A conserved serine, the attachment point for the phosphopantetheine arm, marks the site addressed here on the D-alanyl carrier protein of Bacillota. The binder is a nanobody, and both chains are numbered sequentially, without an antibody scheme. All structures and outcomes are model predictions, not experimental results.

Target sequence: MKDKVLEIFIEVTGNDEIAEDFDLDLFEAGLLDSLAIIEVLIQIEEKLGIKLQPTDLEREDMSTVNKLAAFLETR

Starting nanobody, the first incumbent: QVQLQESGGGLVQAGGSLRLSCKASGITLSDYDVTWYRQAPGKERELVALIYTSGGTETVDSVKGRFTISRDNVQNTVYLEMNNLKPEDTAVYYCNALRLETLKEYWGQGTQVTVSS

In silico complex, binder last:
Amino acid sequence: MKDKVLEIFIEVTGNDEIAEDFDLDLFEAGLLDSLAIIEVLIQIEEKLGIKLQPTDLEREDMSTVNKLAAFLETR
Amino acid sequence: QVQLQESGGGLVQAGGSLRLSCKASGITLSDYDVTWYRQAPGKERELVALIYTSGGTETVDSVKGRFTISRDNVQNTVYLEMNNLKPEDTAVYYCNALRLETLKEYWGQGTQVTVSS
């Protein structure tokens, strides 16, 4: 799960330094805006088959590789 | 009770223009990133244009130069100005408000735009 989440975040943000710290807060780093969030959710459906709306998550659930992976493992 | 209400849709000839409005009640739209989506029959809903709380905008390539998104914070309304309309633009248009700080999201009910050739 973490490897898929990492791949999605790198592709959407264009930032491969995310691979160096799975606890990097992507909102605080300025890497996630509304357009990025939309694209991440699209790619989760395309790559993982999990359909999500923003209201299905809290901001914290998307904030790091580790947290999003843990969220998706409960789905 | 939060509501987003789209208006301004209808039937228009190819080459024509329409201006869609998304008026909010129960929230202050200036705190939200607002996105226009459209959905043609039998197709997935697609993003058309987005306006950030900062006033920055994004538009998809297929409507770039023809559609303009703007906001009026006094009227609590976001607009989509659509020019040089094509039959391919025929769809139900939805507005969406997303607050980045909370991931709270609201949708309008949609307005039909039909472009005849």

Given Y52H, the design is expected to fall far short of the incumbent in binding. In CDR2, Tyr52 lies against target Asp33 and hydrogen bonds to it. Histidine yields no reliable pose, perhaps because it cannot match the reach of the tyrosine hydroxyl.

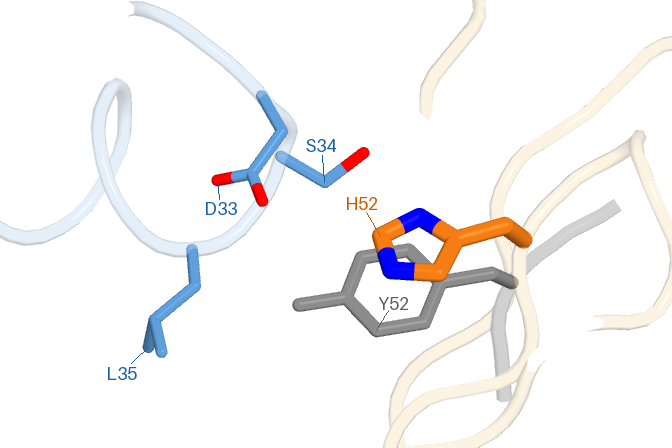
Y52H near target Asp33, Ser34 and Leu35, with the old side chain gray, the new one orange and target residues blue. Throughout, dashed lines are the polar contacts of just the one model drawn; the description keeps to bonds found in a majority of the models.

When it comes to D33P, predicted binding gets much worse. The binder's Asp33, in CDR1, hydrogen bonds to target Ser34. Proline's side chain cannot do this and may also distort the loop, which could explain why no convincing complex emerges.

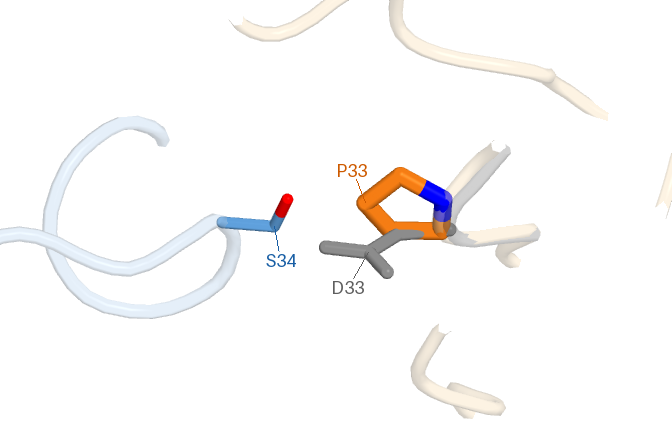
D33P, overlaid on the earlier pose, beside target Ser34.

Computed affinity following T28L/G56S/E58R is roughly maintained, and the incumbent stays. Binder positions 28 and 56 make no lasting target contact before or after. CDR2 Glu58 rests on target Leu35 whereas arginine only grazes it, suggesting that this contact matters little.

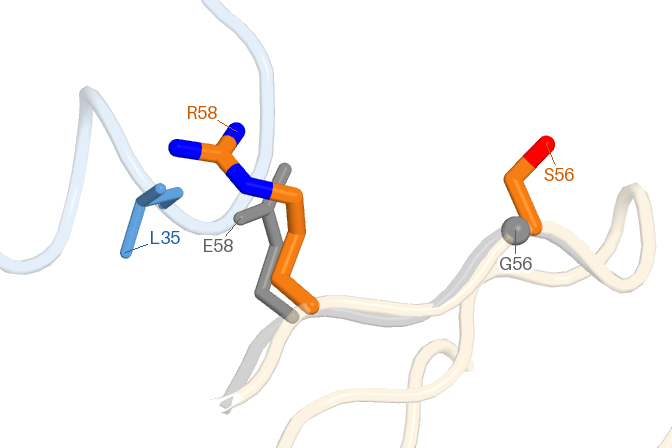
E58R and G56S with target Leu35.

For L50V/L98R/E105Q, the predicted consequence is much weaker binding. In the incumbent, Leu50 skims target Ser34, Leu35 and Ile38, while Leu98 and Glu105 of CDR3 meet target Pro54. The variant cannot be placed reliably. Burying a charge at position 98 is a plausible but unisolated cause.

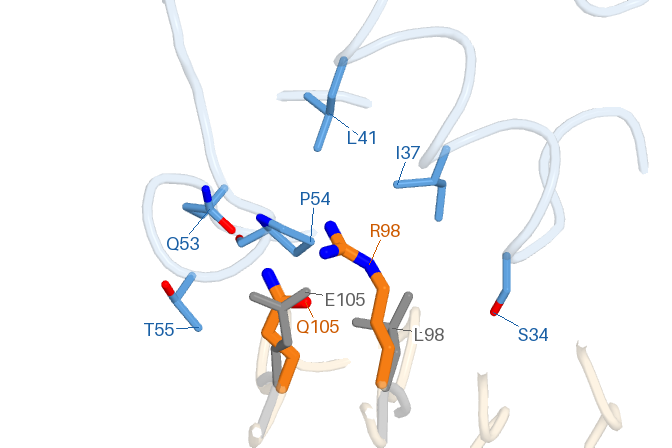
L98R and E105Q, overlaid on the earlier pose, near target Ser34, Ile37 and Pro54.

Given D33Q/L98F/E105H, binding is expected to fall far below the incumbent's. These substitutions alter both the hydrogen-bond partner of target Ser34 and residues that rest on target Pro54. With no dependable pose, their effects cannot be separated.

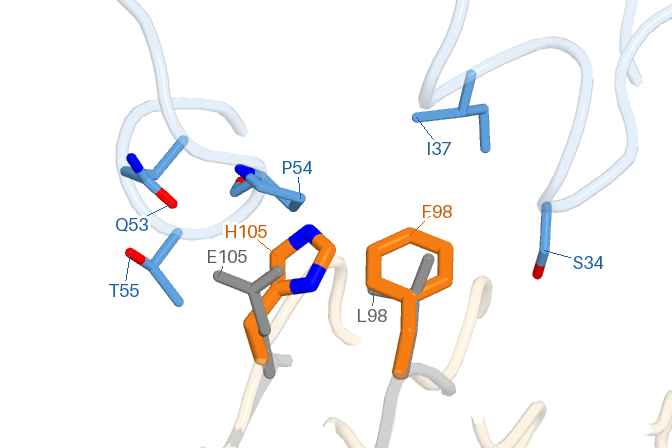
L98F and E105H, overlaid on the earlier pose, near target Ser34, Pro54 and Thr55.

As for K104Q, modelled binding stays about where it was. Neither lysine nor glutamine at this CDR3 position steadily engages the target, so the charge seems dispensable. The substitution is not kept.

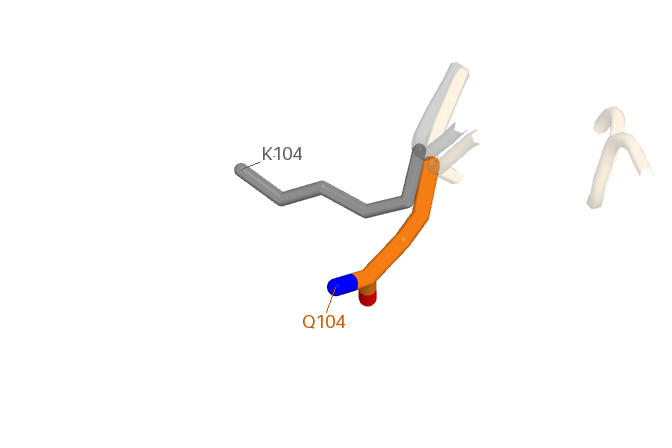
K104Q, with no target residue close enough to draw.

Predicted affinity following T35V increases greatly, making this design the incumbent. Both side chains at this CDR1 position only brush target Ile38, while binder Glu105 gains contact with target Thr55. Exchanging a hydroxyl for a methyl may suit the nonpolar surroundings, but the contacts hardly explain so large a gain.

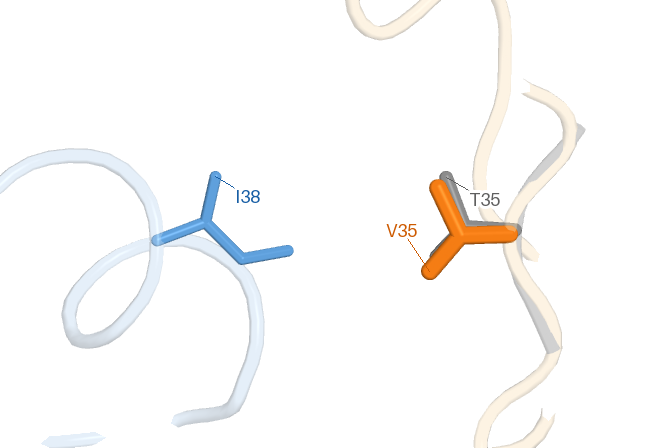
T35V beside target Ile38.

With L103V/K104Q/E105M, the computed result is far poorer binding. Binder Leu103 spans target Pro54, Leu57, Glu58, Arg59 and Met62, whereas valine keeps only Arg59 and Met62. The pose shifts, bringing binder Met105 onto target Ile38 and Leu41 and parting binder Tyr52 from target Asp33. Binder Gln104 merely grazes target Pro54 and Thr55. The new packing apparently fails to repay the losses.

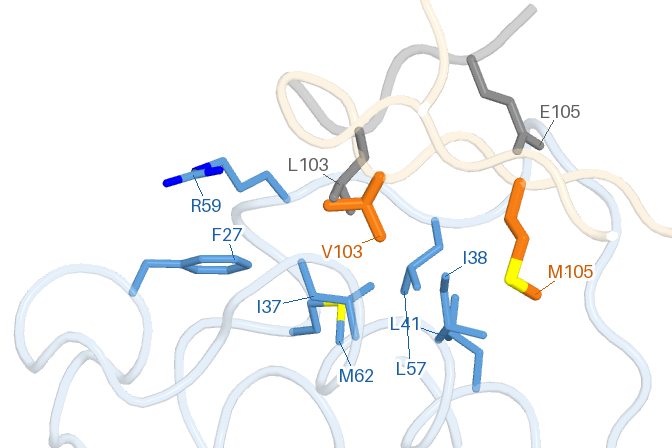
L103V and E105M near target Ile38, Leu41, Arg59 and Met62.

Given L103V alone, the design is expected to trail the incumbent by a wide margin. Leucine's broad contact with the target loop from Pro54 to Glu58 and the following helix gives way to an uncertain pose. With its neighbors unchanged, the shorter valine probably cannot fill the same space.

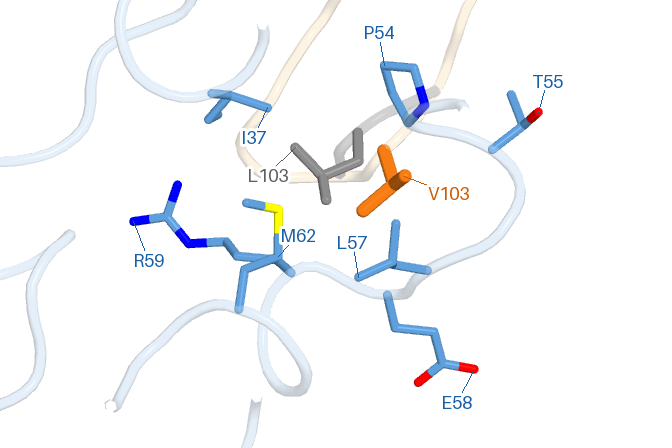
L103V, overlaid on the earlier pose, near target Pro54, Leu57, Arg59 and Met62.

When it comes to L103V/K104Y/E105M, predicted binding gets much better, and all three substitutions join T35V in the incumbent. Binder Tyr104 lies against target Thr55 and Glu58, hydrogen bonding to the latter. In a shifted pose, binder Val103 reaches target Phe27, Ile37, Glu58, Arg59 and Met62, and binder Met105 covers target Ile38 and Leu41. Binder Val35 and Leu47 now meet target Leu35, and binder Tyr37 meets target Ile38, although binder Tyr52 releases target Asp33.

Only position 104 distinguishes this design from L103V/K104Q/E105M, so tyrosine makes the difference in this background. Its hold on the target loop may seat the valine more deeply.

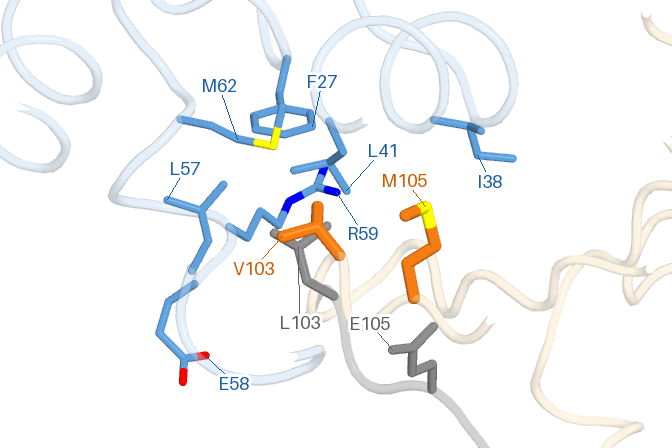
L103V and E105M near target Phe27, Ile38, Leu41, Glu58 and Met62.

Modelled affinity following N96A/L98F/L100Y decreases sharply against the new incumbent. In CDR3, Phe98 extends to target Leu41, and Tyr100 adds packing and a hydrogen bond to the backbone of target Leu32. However, binder positions 96 and 37 lose their packing against target Ile38, as does binder Val35 against target Leu35. The added contacts may be worth less than those displaced.

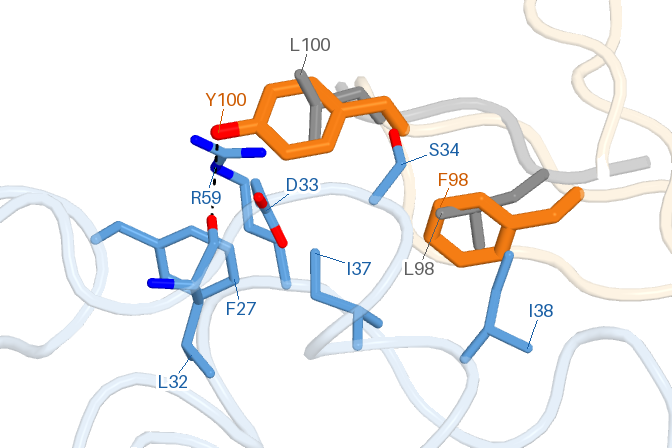
L100Y and L98F near target Leu32, Ser34, Ile37 and Arg59.

For N96L, the predicted effect is a large loss of binding. Binder Asn96 fits against target Ile38, whereas leucine only skims Ile38 and Ile42. Binder Val35 trades target Leu35 for Ile38 and framework Trp107 leaves target Ile42. A new salt bridge between binder Arg45 and target Glu46 evidently does not compensate. Fit seems to outweigh hydrophobicity here.

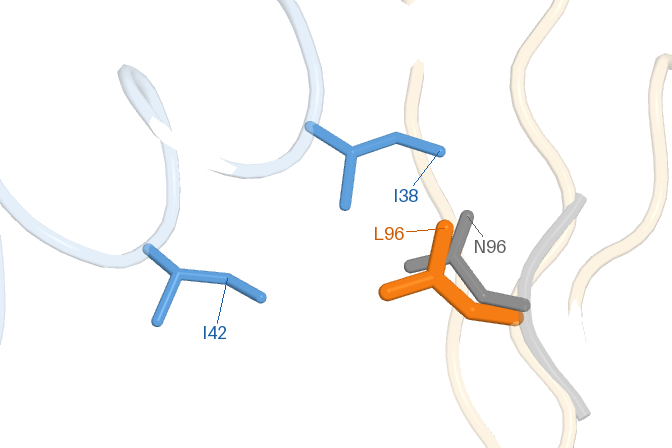
N96L beside target Ile38 and Ile42.

Given L98N/L100K/E101D, the design is expected to bind far less well than the incumbent. Binder Leu98 covers target Ser34, Ile37 and Ile38, and the backbone of binder Leu100 bonds to target Arg59, which binder Glu101 scarcely reaches. No credible pose remains, possibly in part because polar asparagine poorly suits the isoleucines.

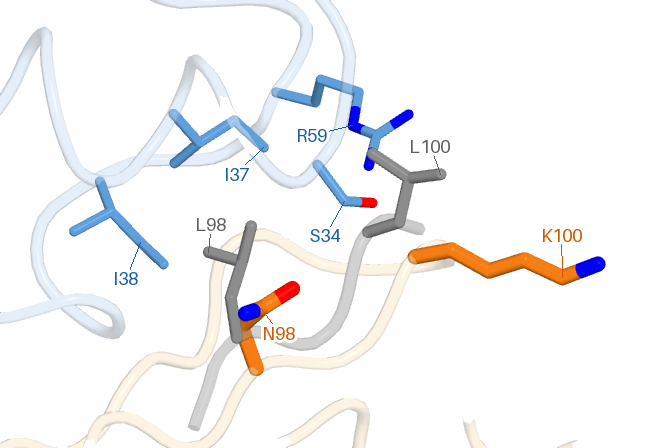
L98N and L100K, overlaid on the earlier pose, near target Ile37, Ile38 and Arg59.

As for D33T, computed binding gets much worse. Binder Asp33 still hydrogen bonds to target Ser34 in the incumbent, and threonine leaves the complex unresolved. Together with the proline result, this suggests a need for the carboxylate that a hydroxyl cannot meet.

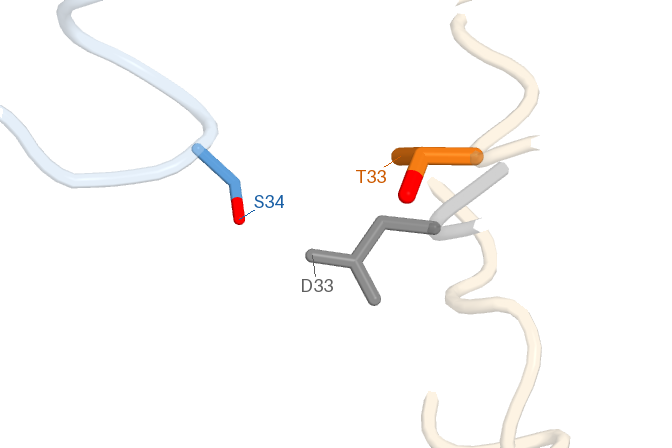
D33T beside target Ser34.

Predicted affinity following N96W/T102N/V103W drops steeply. Binder Trp96 reaches target Ile38, Leu41 and Pro54, while Trp103 keeps valine's partners and bonds to the backbone of target Leu57. Yet the pose moves, binder position 102 loses its backbone pairing with target Arg59, and binder Tyr37 and Leu98 come off target Ile38. The bulky rings may wedge the interface out of register.

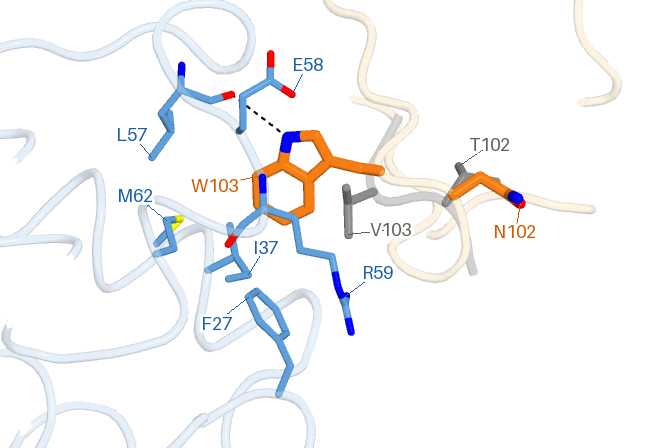
V103W and T102N, with the old binder overlaid on the new pose, near target Phe27, Leu57 and Arg59.

With D33L/N96A/Y106M, the modelled outcome is much weaker binding. The replaced residues contact target Ser34, Ile38 and Pro54, respectively, and the variant finds no trustworthy placement. Losing binder Asp33 could suffice, judging from the single substitutions there, but the other changes may contribute.

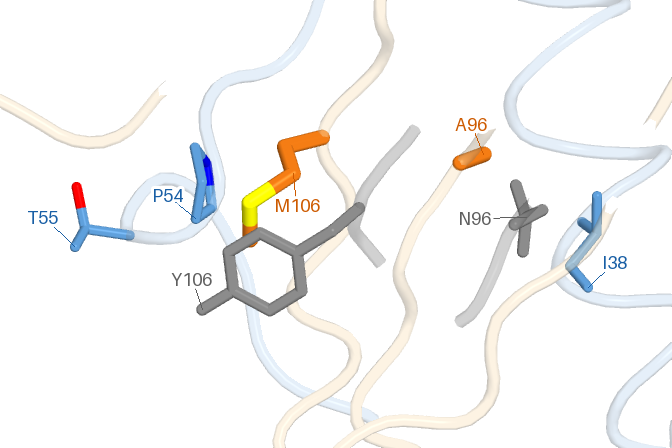
Y106M and N96A near target Ile38, Pro54 and Thr55.

Given T53R/V103L/M105D, binding is expected to lag far behind the incumbent's. Binder Thr53 has no steady partner, whereas Val103 and Met105 occupy largely nonpolar target surfaces. The pose becomes uncertain. A carboxylate facing target Ile38 and Leu41 is a likely liability, though it is not tested alone.

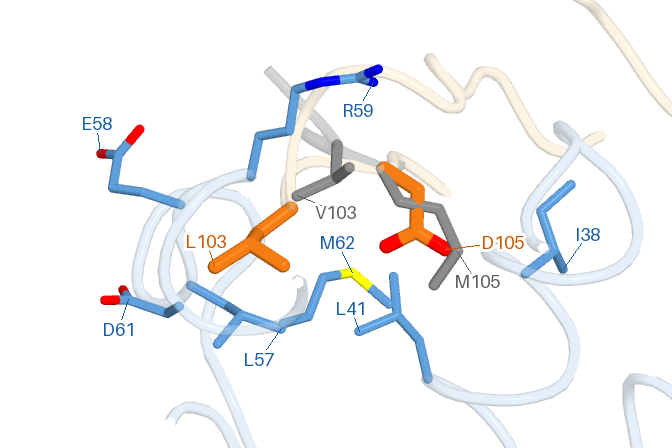
V103L and M105D, overlaid on the earlier pose, near target Ile38, Leu41 and Met62.

When it comes to D33P/L98Y/L100F, predicted binding gets far worse. Proline removes the side chain that bonds to target Ser34, while larger rings enter CDR3 near target Ile37 and Arg59. No reliable complex results, and since D33P was already damaging alone, the rings cannot be judged separately.

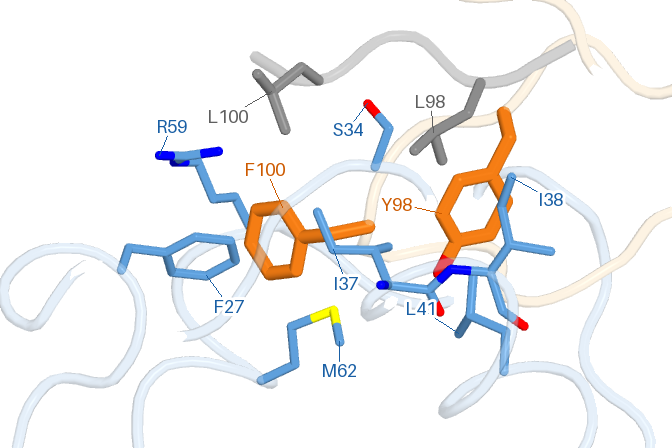
L98Y and L100F, overlaid on the earlier pose, near target Ser34, Ile37, Ile38 and Arg59.

The best design overall carries T35V/L103V/K104Y/E105M and is predicted to bind far better than the start.

Final sequence: QVQLQESGGGLVQAGGSLRLSCKASGITLSDYDVVWYRQAPGKERELVALIYTSGGTETVDSVKGRFTISRDNVQNTVYLEMNNLKPEDTAVYYCNALRLETVYMYWGQGTQVTVSS

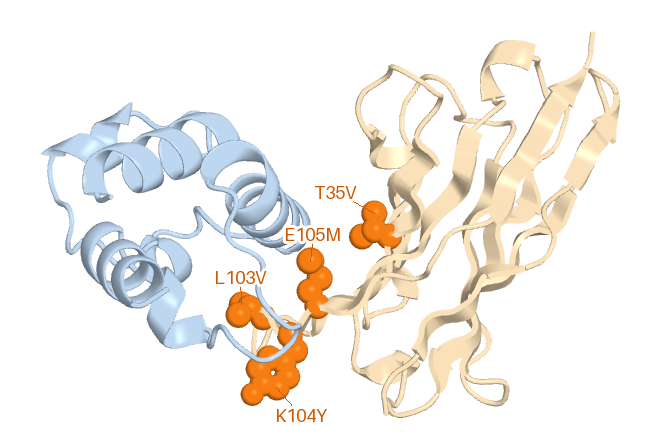
The final complex, with the target pale blue, the binder pale orange and side chains that differ from the start as orange spheres.

The predictions favor a binder that covers the target's hydrophobic helix face, from Leu35 to Ile42, with closely fitting nonpolar side chains: Val35, Leu98 and Met105, supported by Leu50 and framework Tyr37, Leu47 and Trp107. Polar anchors flank this patch, with binder Asp33 bonding to target Ser34, the backbone at binder positions 100 and 102 to target Arg59, and binder Tyr104 to target Glu58. Binder position 96 prefers asparagine among the residues tried. Position 103 takes an aliphatic side chain, with valine favored only alongside Tyr104 and Met105. The predictions argue against replacing binder Asp33 or Asn96 and, less certainly because the substitutions came in groups, against charges facing the hydrophobic patch or added aromatic bulk at binder positions 96, 98, 100 and 103.